The target is a MutT/nudix family protein from Deinococcus.

Target sequence: MSTTEYVSGLWALIGHRPVNWAGACALVLNGAGEVLLQRRQDTGGWGTPGGIAELGEALEDTLRRELQEETGLRPLEVQLLTVVSGAETHVQLPNGDEFYQVTAVYVVSGWEGKPAPDGAEGTELRFFPLDALPAGLGPVDRHALDLLRVCWSVQ

Starting nanobody, numbered sequentially along the chain: QVQLQESGGGLVQAGGSLRLSCAASGFTVSLYLIGWYRQAPGKEREFVAWIMLVNLTKYADSVKGRFTISRDNAKNTVYLQMNSLKPEDTAVYYCARIDIDGEKVTYYWGQGTQVTVSS

Every structure and binding outcome described here is a computed prediction, not a measurement.

## Variant 1

Problem: Binder L33, in CDR1, rests against target V154. What does L33M do?

Solution: Predicted binding is improved, and this variant becomes the current lead. M33 still touches target V154, so its longer, more flexible side chain may simply fit that surface better.

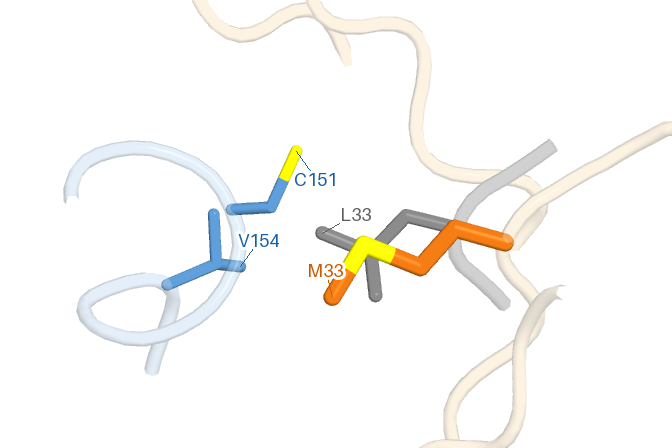
L33M, with the old side chain in gray, the new one in orange, and target C151 and V154 in blue. The close-ups each come from a single predicted structure, whose polar contacts are dashed; the text follows the consensus of the predictions, so the two can differ.

## Variant 2

Problem: Binder W50, in CDR2, lies against target W152 and hydrogen-bonds to the backbone of target V154. How does W50Y fare?

Solution: Predicted binding is reduced, so W50 stays. Tyrosine still touches target W152, but its hydrogen bonding goes to the backbone of target C151 and W152. Its smaller ring and hydroxyl probably cannot reproduce the indole's geometry.

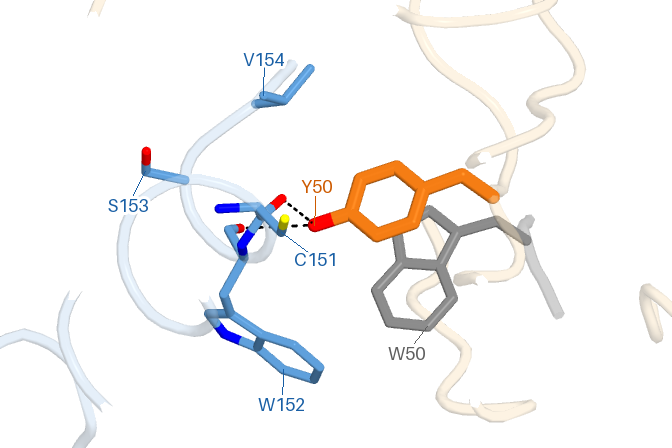
W50Y beside target C151, W152, S153 and V154.

## Variant 3

Problem: Binder M33 contacts target V154. What follows from M33I?

Solution: The mutation reduces predicted binding and is dropped. I33 touches target C151 instead of V154. Branching close to the backbone may keep isoleucine from the spot that leucine and methionine both reach.

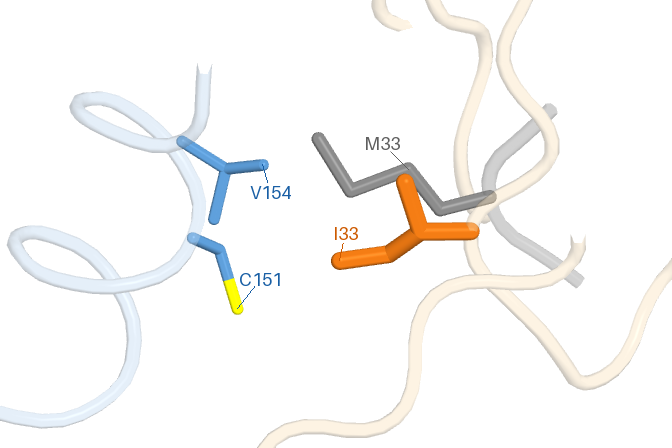
M33I with target C151 and V154.

## Variant 4

Problem: Binder L56, in CDR2, sits against target L29 and W152. What is the effect of L56F?

Solution: Predicted binding is improved, and F56 joins the current lead. The ring keeps those contacts and adds target L130 and L148, probably burying more hydrophobic surface. Elsewhere, binder W50 gains target C151, while binder I98 loses target V154.

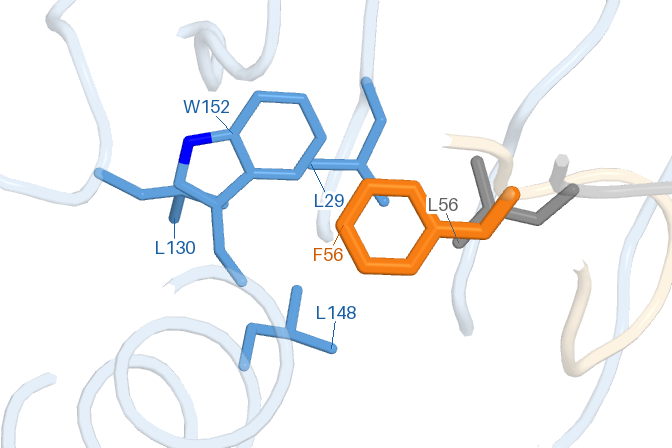
L56F among target L29, L130, L148 and W152.

## Variant 5

Problem: Binder W50 now touches target C151 and W152 and hydrogen-bonds to the target's V154 backbone. What happens with W50M?

Solution: Predicted binding is greatly reduced, and W50 is retained. The binder has no reliable placement, so new contacts cannot be read. Methionine lacks both the broad ring and the hydrogen-bond donor, and either loss could matter.

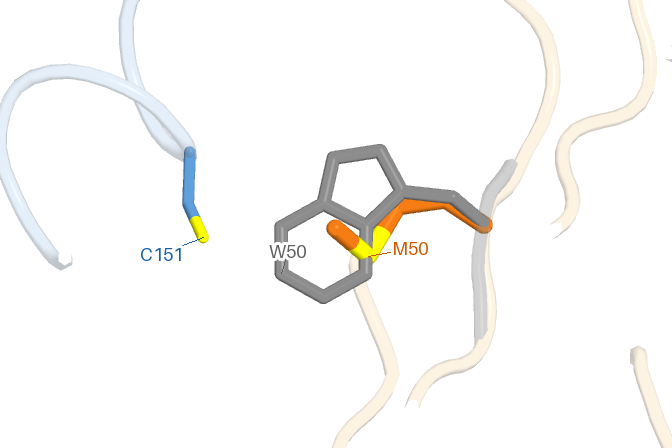
W50M near target C151.

## Variant 6

Problem: Binder M52, in CDR2, leans on target C151. How does M52V compare?

Solution: With valine, predicted binding is improved, making this the current lead. V52 only grazes target C151, but binder W50, L53 and F56 gain contact with target V154, L147 and Q79, respectively. Binder L53 leaves target Q79, and binder V54 loses target E77 and its backbone hydrogen bond to target Q79. The shorter side chain may let CDR2 settle differently.

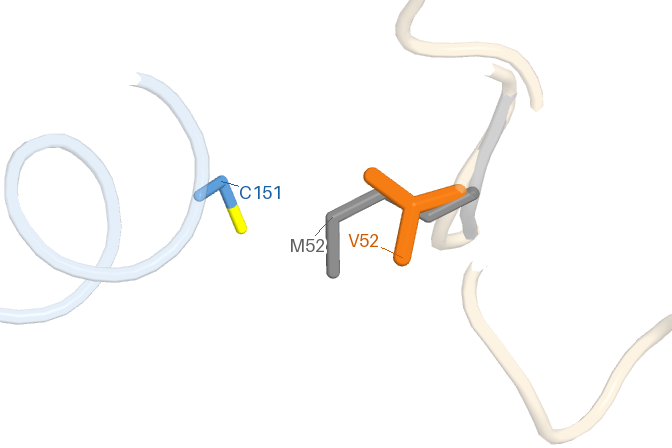
M52V near target C151.

## Variant 7

Problem: In the current lead, binder F56 nestles among target Q79, L81, V107, L148 and W152. Its neighbor T57 hydrogen-bonds to target Q79 through backbone and side chain. What do F56T and T57L do together?

Solution: Predicted binding is sharply reduced, and neither is kept. No dependable binding arrangement emerges. Losing the ring, the hydroxyl at 57, or both could be responsible.

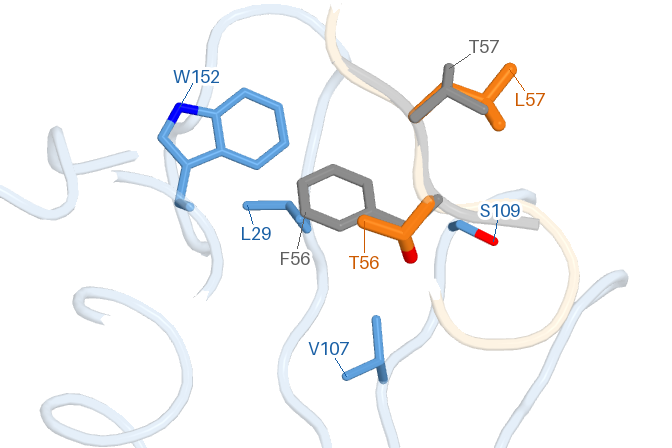
F56T and T57L with target L29, V107, S109 and W152.

## Variant 8

Problem: Binder V54, in CDR2, now has no lasting contact with the target. What does V54A do?

Solution: Predicted binding is essentially unchanged, so the current lead keeps V54. Alanine makes no lasting contact either, suggesting that this side chain contributes little.

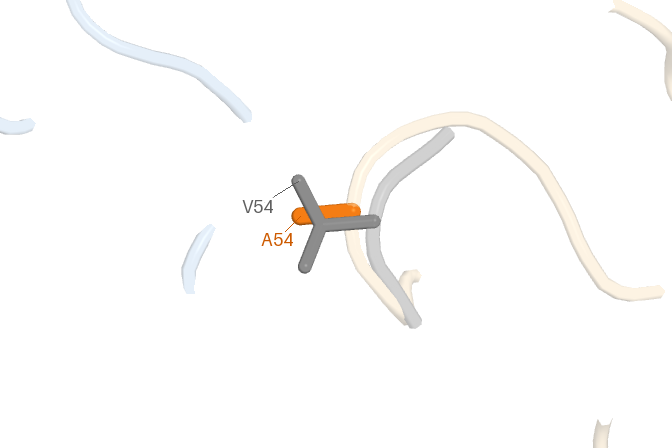
V54A, with no target residue close enough to be drawn.

## Variant 9

Problem: Binder W50 engages target C151, W152 and V154, while binder F56 meets target Q79, L81, V107, L148 and W152. What results from W50L with F56I?

Solution: The pair greatly reduces predicted binding and is discarded. The binder's position becomes uncertain. Both replacements are hydrophobic, so size and shape probably matter too, though their separate effects are unknown.

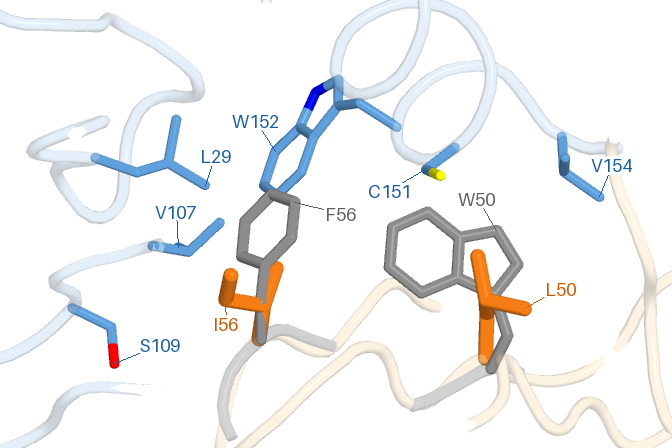
W50L and F56I with target L29, V107, S109, C151, W152 and V154.

## Variant 10

Problem: Binder M33 now touches both target C151 and V154. How does M33I fare with V52 and F56 in the binder?

Solution: This time predicted binding is greatly reduced, and M33 stays. No trustworthy complex is predicted. Isoleucine's shape may again fit poorly, but the contacts do not explain the larger penalty.

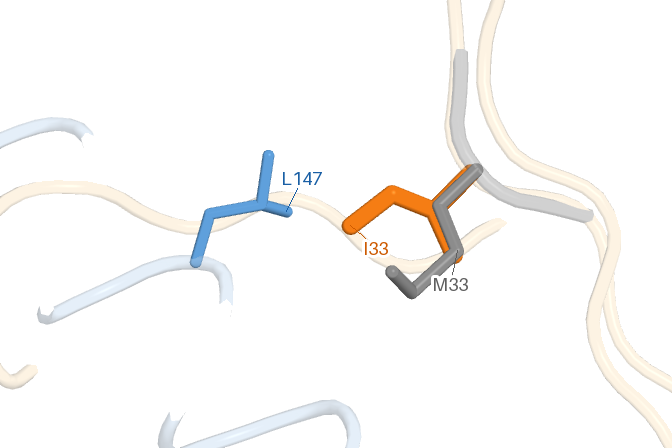
M33I with target L147.

## Variant 11

Problem: Binder W50 lies against target C151, W152 and V154, still hydrogen-bonding to the V154 backbone. What does W50Y do in this setting?

Solution: Predicted binding is reduced by a wide margin, so W50 remains. Y50 touches target V154 and hydrogen-bonds to the target's C151 backbone, but leaves target W152. Binder F56 also loses target L148, and binder K64 loses a salt bridge to target E77. Tryptophan may help position the wider interface.

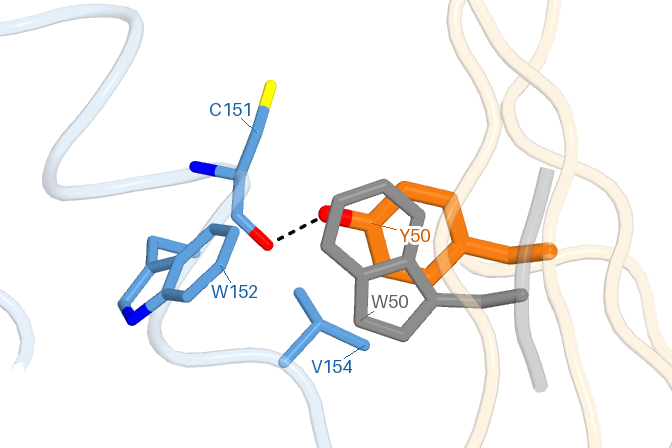
W50Y beside target C151, W152 and V154.

## Variant 12

Problem: Binder F56 spans target Q79, L81, V107, L148 and W152. What is the outcome of F56V?

Solution: Predicted binding is strongly reduced, and the current lead stands. V56 reaches only target V107, so it is probably too small for this patch. Binder L53 also loses target L147, binder T57 its backbone hydrogen bond to target Q79, and binder K64 its salt bridge.

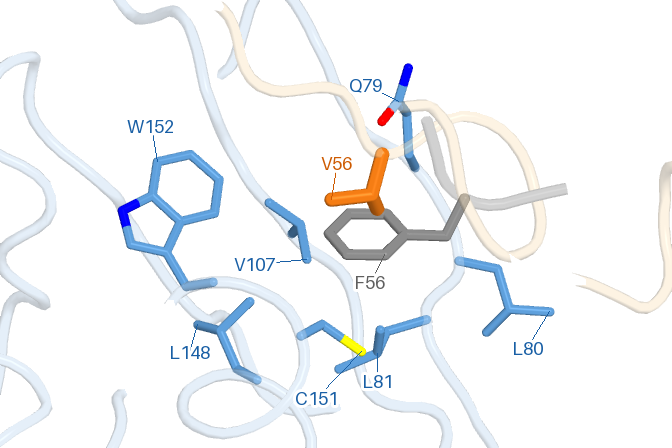
F56V among target Q79, L80, L81, V107, L148, C151 and W152.

## Variant 13

Problem: Binder F56 occupies that same largely hydrophobic patch beside target W152. How does F56Y compare?

Solution: Tyrosine greatly reduces predicted binding, so F56 is kept. Y56 retains most contacts but trades target W152 for C151. Binder W50 also loses target W152 and binder K64 its salt bridge, although binder Y37 gains a hydrogen bond to the target's Q155 backbone. The added hydroxyl may be hard to accommodate, shifting the ring.

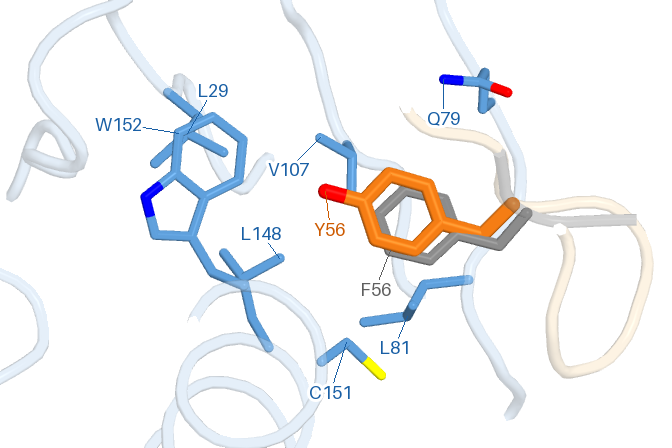
F56Y among target L29, Q79, L81, V107, L148, C151 and W152.

## Variant 14

Problem: Neither binder L31, in CDR1, nor binder V105, in CDR3, consistently touches the target. What do L31D and V105P do together?

Solution: Predicted binding is improved, and both enter the current lead. D31 makes no lasting contact, P105 just brushes target V154, and binder I100 loses that residue. These contacts do not explain the gain. Proline might stiffen the loop, or aspartate might suit an exposed position, but neither mutation is tested alone.

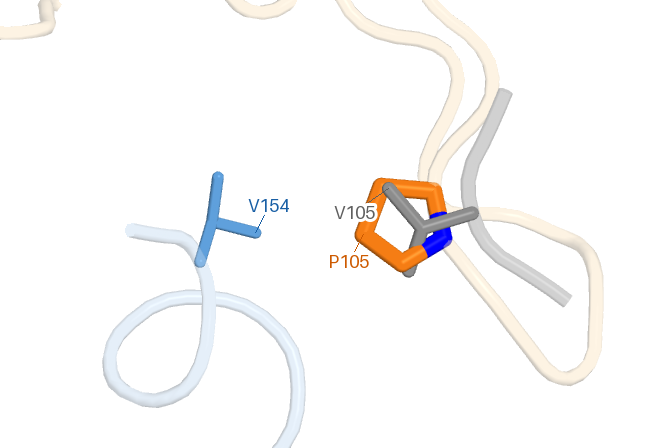
V105P near target V154.

## Variant 15

Problem: Binder N55, in CDR2, lightly touches target Q79, and binder F56 covers the patch around target L81, V107 and W152. What follows from N55D with F56R?

Solution: Predicted binding is greatly reduced, and both are rejected. The binder cannot be placed reliably. Burying arginine's charge in a hydrophobic patch is probably costly, though D55 may contribute too.

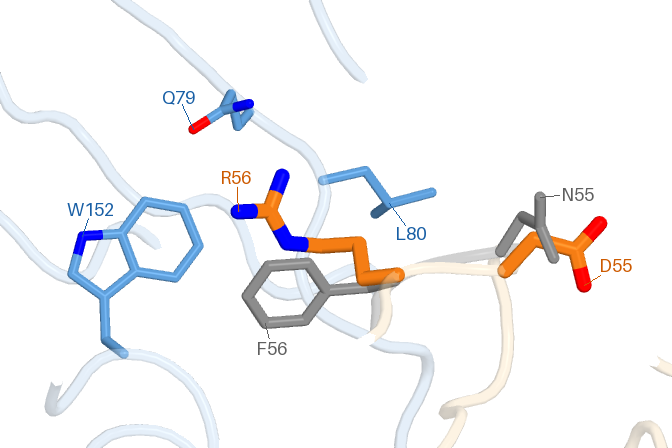
N55D and F56R with target Q79, L80 and W152.

## The final design

The best design overall is variant 14, carrying L31D, L33M, M52V, L56F and V105P. Its predicted binding is greatly improved over the start, and its interface is modelled with confidence.

Final sequence: QVQLQESGGGLVQAGGSLRLSCAASGFTVSDYMIGWYRQAPGKEREFVAWIVLVNFTKYADSVKGRFTISRDNAKNTVYLQMNSLKPEDTAVYYCARIDIDGEKPTYYWGQGTQVTVSS

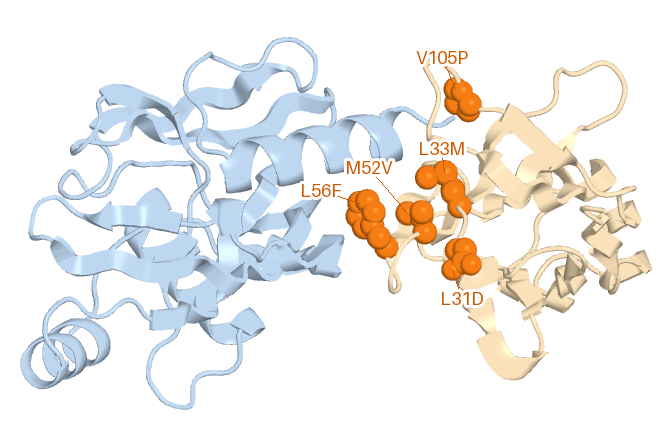
The final complex, with the target in pale blue, the binder in pale orange, and side chains that differ from the start as orange spheres.

## What this target wants

The predictions favor a binder that covers the hydrophobic surface formed by the target's L147 to W152 helical segment, its strand residues L81 and V107, and its loop residue V154. Binder W50 and F56 appear central. Tryptophan combines broad packing with a hydrogen bond to the target's V154 backbone, and phenylalanine bridges helix and strands. Flexible methionine is preferred at binder position 33, and compact valine over methionine at 52.

Around this core, binder L53 meets target L81 and L147, and binder T57 hydrogen-bonds to target Q79. Binder K58 hydrogen-bonds to the target backbone at W152, as do binder Y37 and Y107 at Q155. None is mutated alone, so their importance is inferred from contacts. Binder position 54 tolerates alanine, and D31 and P105 are supported only as a pair.

The predictions argue against replacing binder W50, placing isoleucine at 33, or making position 56 smaller or more polar, even by just a hydroxyl.